The target was a bacterial phosphohistidine phosphatase, with this sequence: MKTLILLRHAKSDWDDPELADHDRPLAARGRDAAPRMGAWLKAHGPVPDLVLCSTATRARQTLALALEALGAEPETRFDRGLYLAGGAGVLARLRQAPDAAATVMAVGHNPDLEQLSRRLATMGDKAALDRLAEKYPTAGLAVIELPVERWAEAGPGGRLIAFETPKTAGD

Its site combined a basic pocket with a rim of exposed hydrophobic side chains and neighbouring polar helices. The starting design was an 84-residue minibinder: MVAYLPTLSNEELNRLEPEMLAFVDRYTANPRLAADIKRWARVVFRLLRERDYAGVLEAMRNSDDGPDVLARFLEELRDAGEIR

In silico complex, binder last:
Amino acid sequence: MKTLILLRHAKSDWDDPELADHDRPLAARGRDAAPRMGAWLKAHGPVPDLVLCSTATRARQTLALALEALGAEPETRFDRGLYLAGGAGVLARLRQAPDAAATVMAVGHNPDLEQLSRRLATMGDKAALDRLAEKYPTAGLAVIELPVERWAEAGPGGRLIAFETPKTAGD
Amino acid sequence: MVAYLPTLSNEELNRLEPEMLAFVDRYTANPRLAADIKRWARVVFRLLRERDYAGVLEAMRNSDDGPDVLARFLEELRDAGEIR
């Protein structure tokens, strides 16, 4: 059994037109939202053993704020290959994760995380699956249990345990 | 990305817009979400042709998905050598 947490970066700031997209930071709304997702993980679990995070500034900032609220310091790997990699690109990197990490969190972007979550999570609570099918918003968090012994085996057949947004996590 | 888009001529924007719309269909199977992103993209390309860059920035602020999908589209074109 492996557990995957997918966290989409929170809302980005668009006030500076000269920034390269990779360097775009969080907006105030995003900085308010990211801690809520960390607090949700603290209250409900799971806690990641390893984090794979996009190098984009907004992803790094989302992760830092979420981990502060979670109160954990997991091993974290920043990988430019997670910057707008597509769902297949994120999956390829996930499959290389060490099998000693029972719980991995990937912090990244849409459409990558929407694609990956829908590919992997084929079972679970109908209401949660319907919400995931509708939209994966910024700061959205999915928890997926994969019935595999090795990350290299990650694929369809996972169970969606939770799908939370800043609005639902604050409840 | 935002710095790159203003460098495009209206002729280039007219060629890229249908490619962006087709790209949206490749990156989500949800027809309602695809339609929403496409509607957003049509607004953005219109604002770019009008050189209304304040309007473009506002459109970026008002969408969760459009800006990231557009960024990915442009990155794929750049990787393929179709834009700089």
């Amino acid at each position: 059994m492996k557990t995957l947490i997918l966290l989409r970066h929170a809302k980005s700031d668009w006030d500076d037109p000269e920034l390269a997209d990779h360097d775009r930071p969080l907006a105030a709304r995003g900085r308010d939202a990211a801690p809520r997702m960390g607090a949700w993980l603290k209250a409900h679990g799971p806690v990641p053993d390893l984090v794979l995070c996009s190098t984009a500034t907004r992803a790094r900032q989302t992760l830092a704020l979420a981990l502060e609220a979670l109160g954990a310091e997991p091993e974290t790997r920043f990988d430019r290959g997670l910057y707008l990699a597509g769902g297949a690109g994120v999956l390829a990197r996930l499959r290389q994760a060490p099998d000693a990490a029972a719980t991995v969190m990937a912090v990244g972007h849409n459409p990558d995380l929407e694609q990956l979550s829908r590919r992997l999570a084929t079972m679970g609570d109908k209401a949660a699956l319907d919400r995931l099918a509708e939209k994966y918003p910024t700061a959205g968090l999915a928890v997926i249990e994969l019935p595999v012994e090795r990350w290299a085996e990650a694929g369809p057949g996972g169970r969606l345990i939770a799908f939370e947004t800043p609005k639902t996590a604050g409840d | 990305m935002v710095a790159y888009l203003p460098t495009l001529s209206n002729e280039e924007l007219n060629r890229l817009e249908p490619e962006m719309l087709a790209f949206v269909d490749r990156y989500t199977a949800n027809p309602r979400l695809a339609a929403d992103i496409k509607r957003w993209a049509r607004v953005v390309f219109r604002l770019l042709r009008e050189r209304d860059y304040a309007g473009v920035l506002e459109a970026m602020r008002n969408s969760d998905d459009g800006p990231d999908v557009l960024a990915r589209f442009l990155e794929e074109l750049r990787d393929a050598g179709e834009i700089r």

The target's Arg8, His9 and Arg58 lined the pocket, with Trp14, Leu84 and Pro111 around it. All structures and outcomes here were predicted by a model, and none was tested experimentally.

Note on proline 18 to glutamate with arginine 32 to glycine: predicted binding stayed put. Binder position 18 had no steady contact in either form. Gly32 gave up a salt bridge to the target's Glu134, which therefore seemed dispensable. The starting design remained the incumbent.

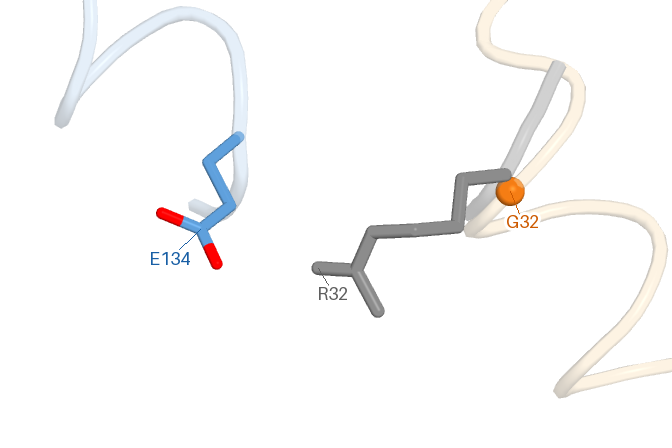
Arginine 32 to glycine beside target Glu134, with the old side chain gray, the new one orange and target residues blue. Only one of the repeated predictions is pictured each time, with dashes for its possible hydrogen bonds; the description keeps to bonds found in a majority of the models.

Under valine 2 to phenylalanine, the modelled affinity did not appreciably move. Val2 had rested against the target's Trp14 and Pro17, whereas Phe2 met only Trp14. Binder Asp64 also picked up target Pro137, without evident benefit.

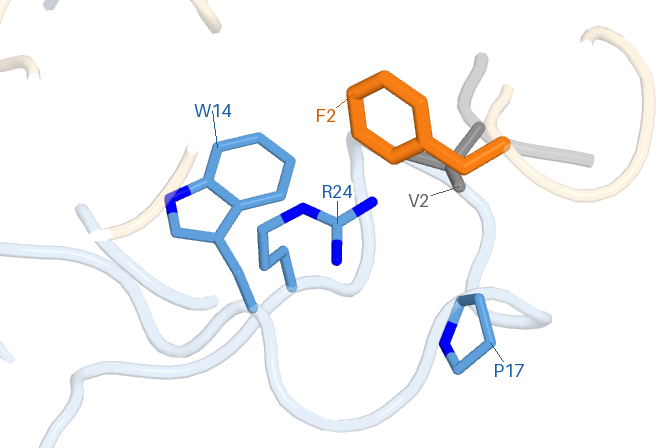
Valine 2 to phenylalanine, with target Trp14, Pro17 and Arg24.

The computed outcome of aspartate 64 to tyrosine was a less stable complex. Asp64 had formed salt bridges with the target's Lys11 and Lys135 and a hydrogen bond to Thr138. Tyrosine lost these, although it kept the backbone bond to target Arg8 and lay against Pro137 and Thr138. Contacts from binder Met1 and Arg32 also lapsed. Aromatic packing apparently could not replace a carboxylate among these lysines.

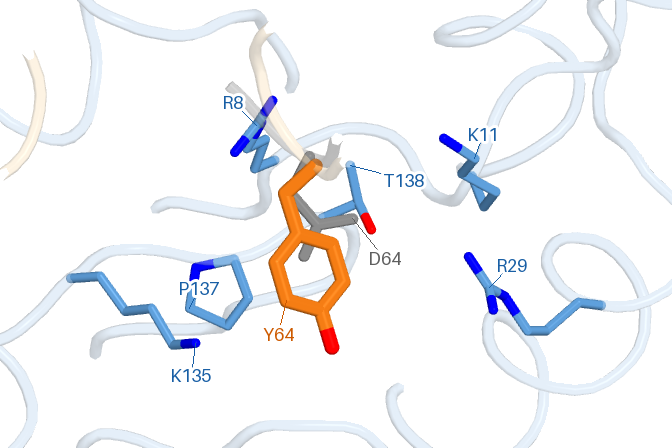
Aspartate 64 to tyrosine, with target Arg8, Lys11, Arg29, Lys135, Pro137 and Thr138.

By the model's reckoning, the methionine 60 to tyrosine variant was about as good a binder as the incumbent. Both side chains leaned on the target's Trp14, suggesting room for either shape. Tyr60 added a backbone hydrogen bond to target Lys11, while binder Met1 left Trp14.

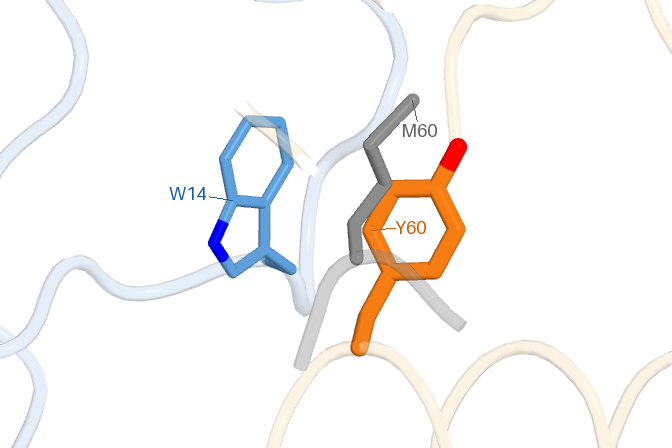
Methionine 60 to tyrosine, beside target Trp14.

Introduced together, arginine 32 to glutamate and aspartate 65 to alanine were a setback for predicted binding. The binder adopted a different pose, with residue 32 touching the target's Gln115 instead of pairing with Glu134. Ala65 lost the salt bridge to target Arg8 and bonded to Asn110 only backbone to backbone. Since losing Arg32 had been tolerated earlier, the missing Asp65 was a plausible cause, though the new acid at 32 could also have contributed.

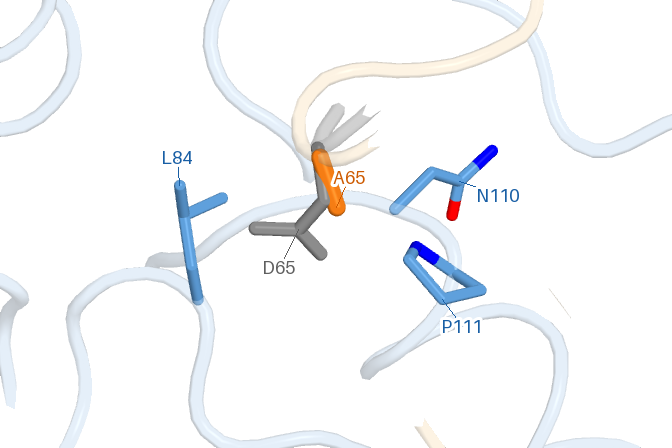
Aspartate 65 to alanine, with the old binder laid onto the new pose, near target Leu84, Asn110 and Pro111.

Swapped into the incumbent, asparagine 62 to serine did not noticeably alter modelled binding. Both small polar residues merely grazed the target's Lys11.

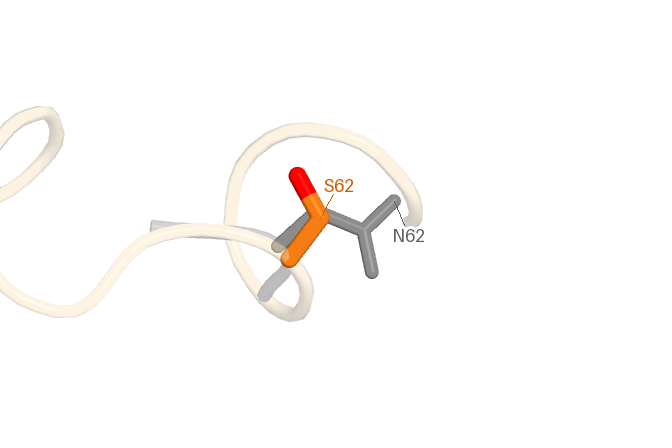
Asparagine 62 to serine, with no target residue close enough to draw.

Note on asparagine 62 to aspartate: computed binding held level. The faint contact with the target's Lys11 faded and no salt bridge formed, so an acid in the vicinity of a lysine was apparently not enough.

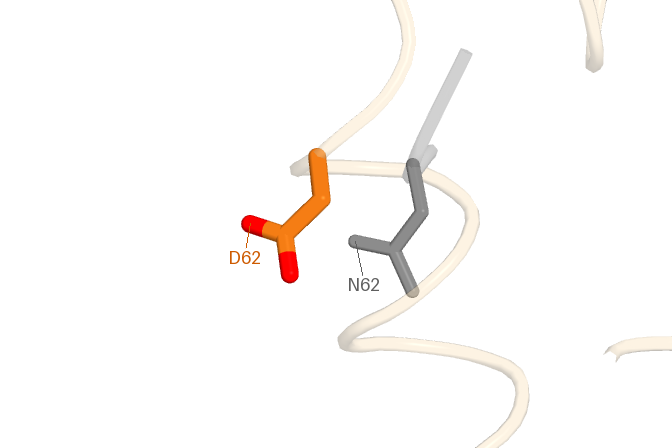
Asparagine 62 to aspartate, with no target residue in drawing range.

Under arginine 26 to tyrosine, the predicted affinity stayed about where it was. Either residue only brushed the target's Gln115. The bridge from binder Arg32 to target Glu134 disappeared, again at no evident cost, and the starting design was still the incumbent.

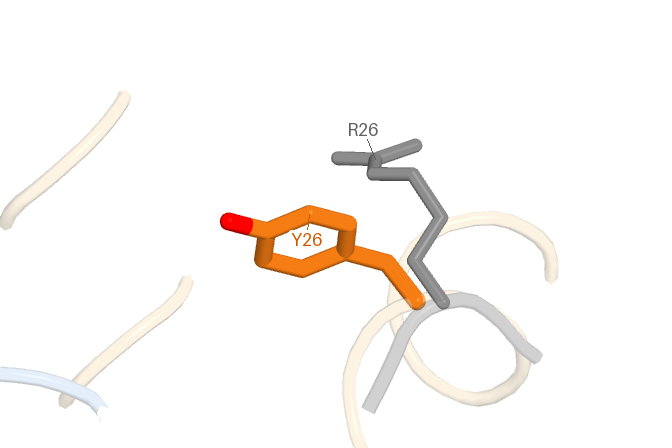
Arginine 26 to tyrosine, with no target residue near enough to show.

The modelled outcome of valine 69 to histidine with arginine 72 to alanine was a far more stable complex. Val69 had lacked a steady contact, and Arg72 had lain along the target's Leu84 and Ala85, hydrogen bonding to the Leu84 backbone. Now His69, Ala72 and binder Phe23 all gathered on target Pro111, while binder Arg61 and Asp64 gained hydrogen bonds to the target backbone. A ring at 69 and less bulk at 72 may have let the helix seat more closely, but neither swap was tried alone. Both were carried forward.

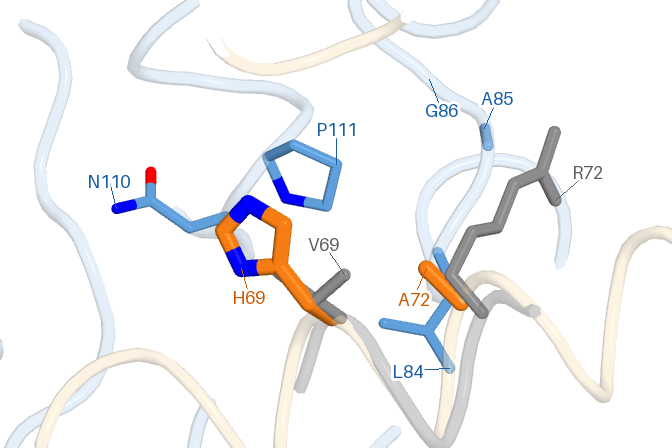
Arginine 72 to alanine and valine 69 to histidine, with target Leu84, Ala85, Gly86, Asn110 and Pro111.

By the model's reckoning, the variant combining leucine 57 to phenylalanine and alanine 72 to leucine was a far weaker binder than the incumbent. Phe57 kept the contact with the target's Pro17, but Leu72 met Leu84 instead of Pro111. Binder Phe23 and Glu75 lost their packing, and Asp65 lost a bridge to target Lys135. Crowding at 72 was a reasonable explanation, although Phe57 could not be excluded.

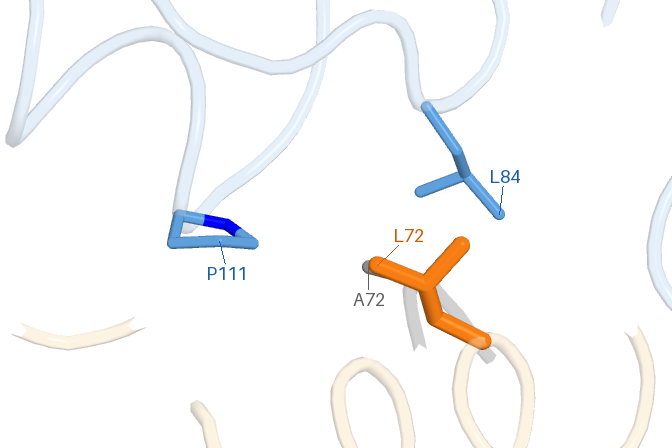
Alanine 72 to leucine, with target Leu84 and Pro111.

Introduced into this binder, threonine 7 to serine and aspartate 68 to glutamate were neutral for predicted binding. Position 7 made no steady contact either way. Glu68 preserved the salt bridges to the target's Arg8 and Arg58 and the hydrogen bond to His9, and also reached Leu84, His109 and Asn110. Those gains may have been offset as binder Phe23 left target Pro111 and binder Asp64 left target Lys135.

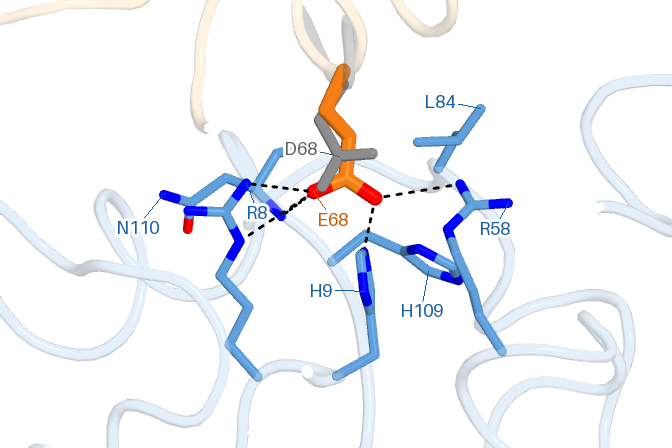
Aspartate 68 to glutamate, with target Arg8, His9, Arg58, Leu84, His109 and Asn110.

Swapped into the incumbent, aspartate 65 to asparagine and aspartate 68 to leucine severely impaired computed binding. Asp65 had paired with the target's Arg8 and Lys135, and Asp68 with Arg8 and Arg58. The variant could not be placed reliably, so its contacts were unknown. Removing both charges probably left the basic pocket without partners, though each swap's share was unresolved.

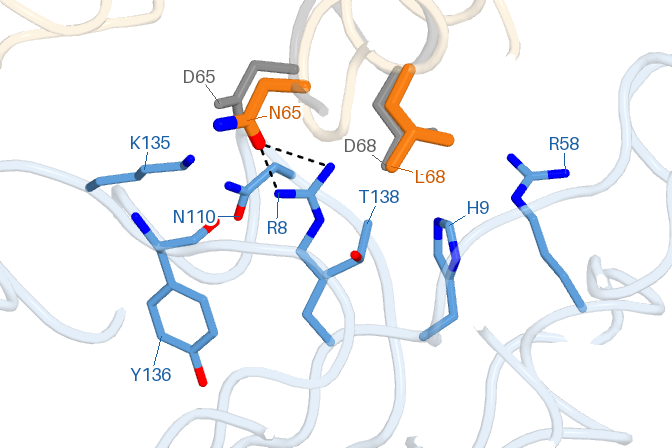
Aspartate 68 to leucine and aspartate 65 to asparagine, with target Arg8, His9, Arg58, Asn110, Lys135, Tyr136 and Thr138.

Note on alanine 29 to tryptophan with alanine 71 to tyrosine: expected binding stayed put. Trp29 kept the target's Arg118 and added Ala133, while Tyr71 settled on target Trp14 and Asp21, where alanine had made only glancing contact with the surface. Binder Asp64 gained a bridge to target Arg29 but shed other contacts, and binder Val2 left Trp14. The extra bulk brought no net advantage.

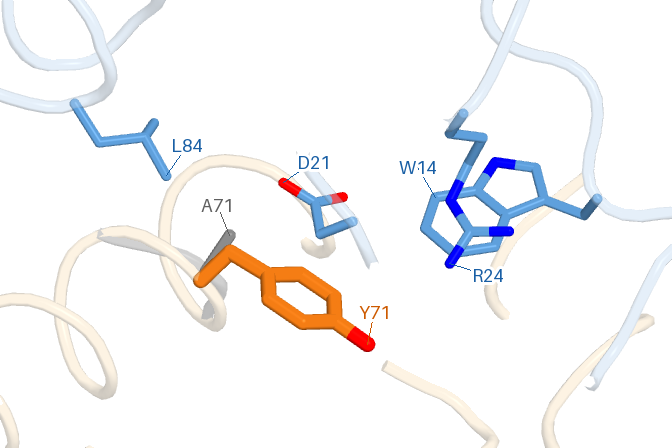
Alanine 71 to tyrosine, with target Trp14, Asp21, Arg24 and Leu84.

Under tyrosine 27 to asparagine, the predicted affinity moved upward. Tyr27 had rested on the target's Pro111 and Gln115. Asn27 retained Pro111 and hydrogen bonded to Gln115 through both backbone and side chain, suggesting that a compact amide better matched the glutamine. Binder Asp64 gained target Pro137, while binder Phe23 left Pro111. This variant became the incumbent.

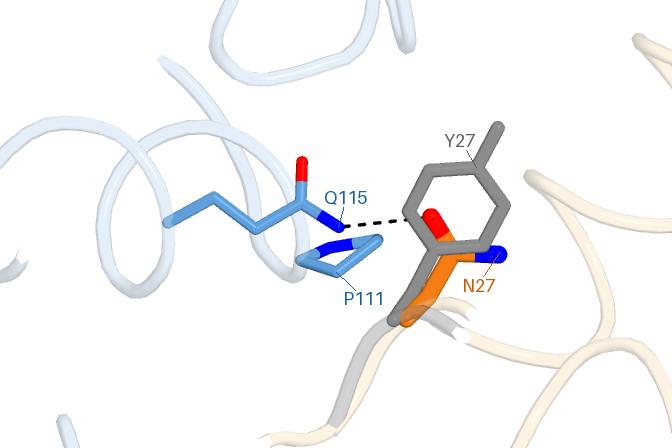
Tyrosine 27 to asparagine, with target Pro111 and Gln115.

The computed outcome of alanine 29 to glutamate was a complex of essentially unchanged stability. Glu29 still touched the target's Arg118 and added a salt bridge to it, perhaps worth little more than the hydration the two charges gave up.

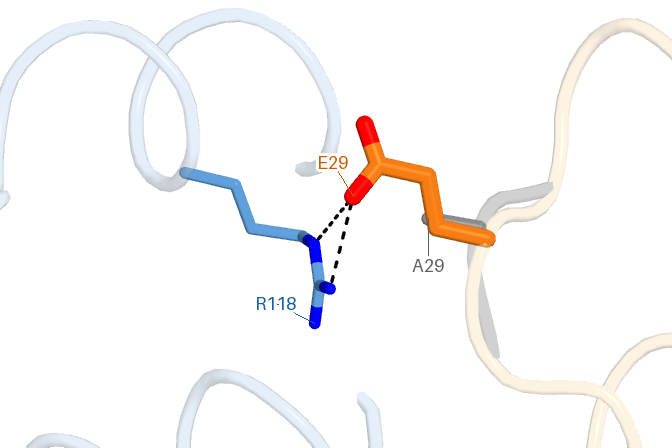
Alanine 29 to glutamate, beside target Arg118.

By the model's reckoning, the leucine 33 to asparagine variant bound about as well as the incumbent. Leu33 had lain against the target's Lys135, whereas Asn33 only skimmed Glu114, Glu134 and Lys135. Binder Asp64 and Asp65 lost their bridges to that lysine, and binder Asn30 its bond to the Glu134 backbone. The contacts did not explain why these losses cost so little.

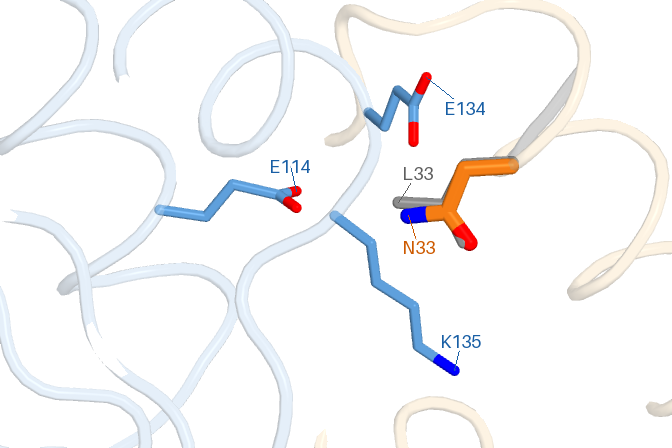
Leucine 33 to asparagine, with target Glu114, Glu134 and Lys135.

The best design overall carried tyrosine 27 to asparagine, valine 69 to histidine and arginine 72 to alanine. It had a confidently modelled interface and was predicted to bind far better than the start: MVAYLPTLSNEELNRLEPEMLAFVDRNTANPRLAADIKRWARVVFRLLRERDYAGVLEAMRNSDDGPDHLAAFLEELRDAGEIR

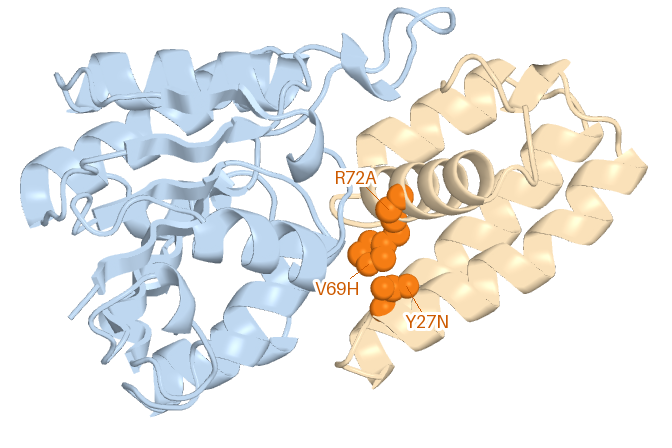
The final complex, with the target pale blue, the binder pale orange and side chains that differ from the start as orange spheres.

The predictions favored acids at binder positions 64, 65 and 68, facing the basic region around the target's Arg8 and Arg58, with either aspartate or glutamate serving at 68. Beside this cluster, they favored histidine at 69 together with a small alanine at 72 against target Pro111, and asparagine at 27 to hydrogen bond with target Gln115. Binder Leu57, Met60, Arg61 and Pro67 covered target Trp14, with tyrosine also acceptable at 60.

Extra bulk or charge at binder positions 2, 29, 62 and 71 offered no predicted gain. The changes to avoid were those that removed acids from the central cluster, and the joint enlargement of positions 57 and 72.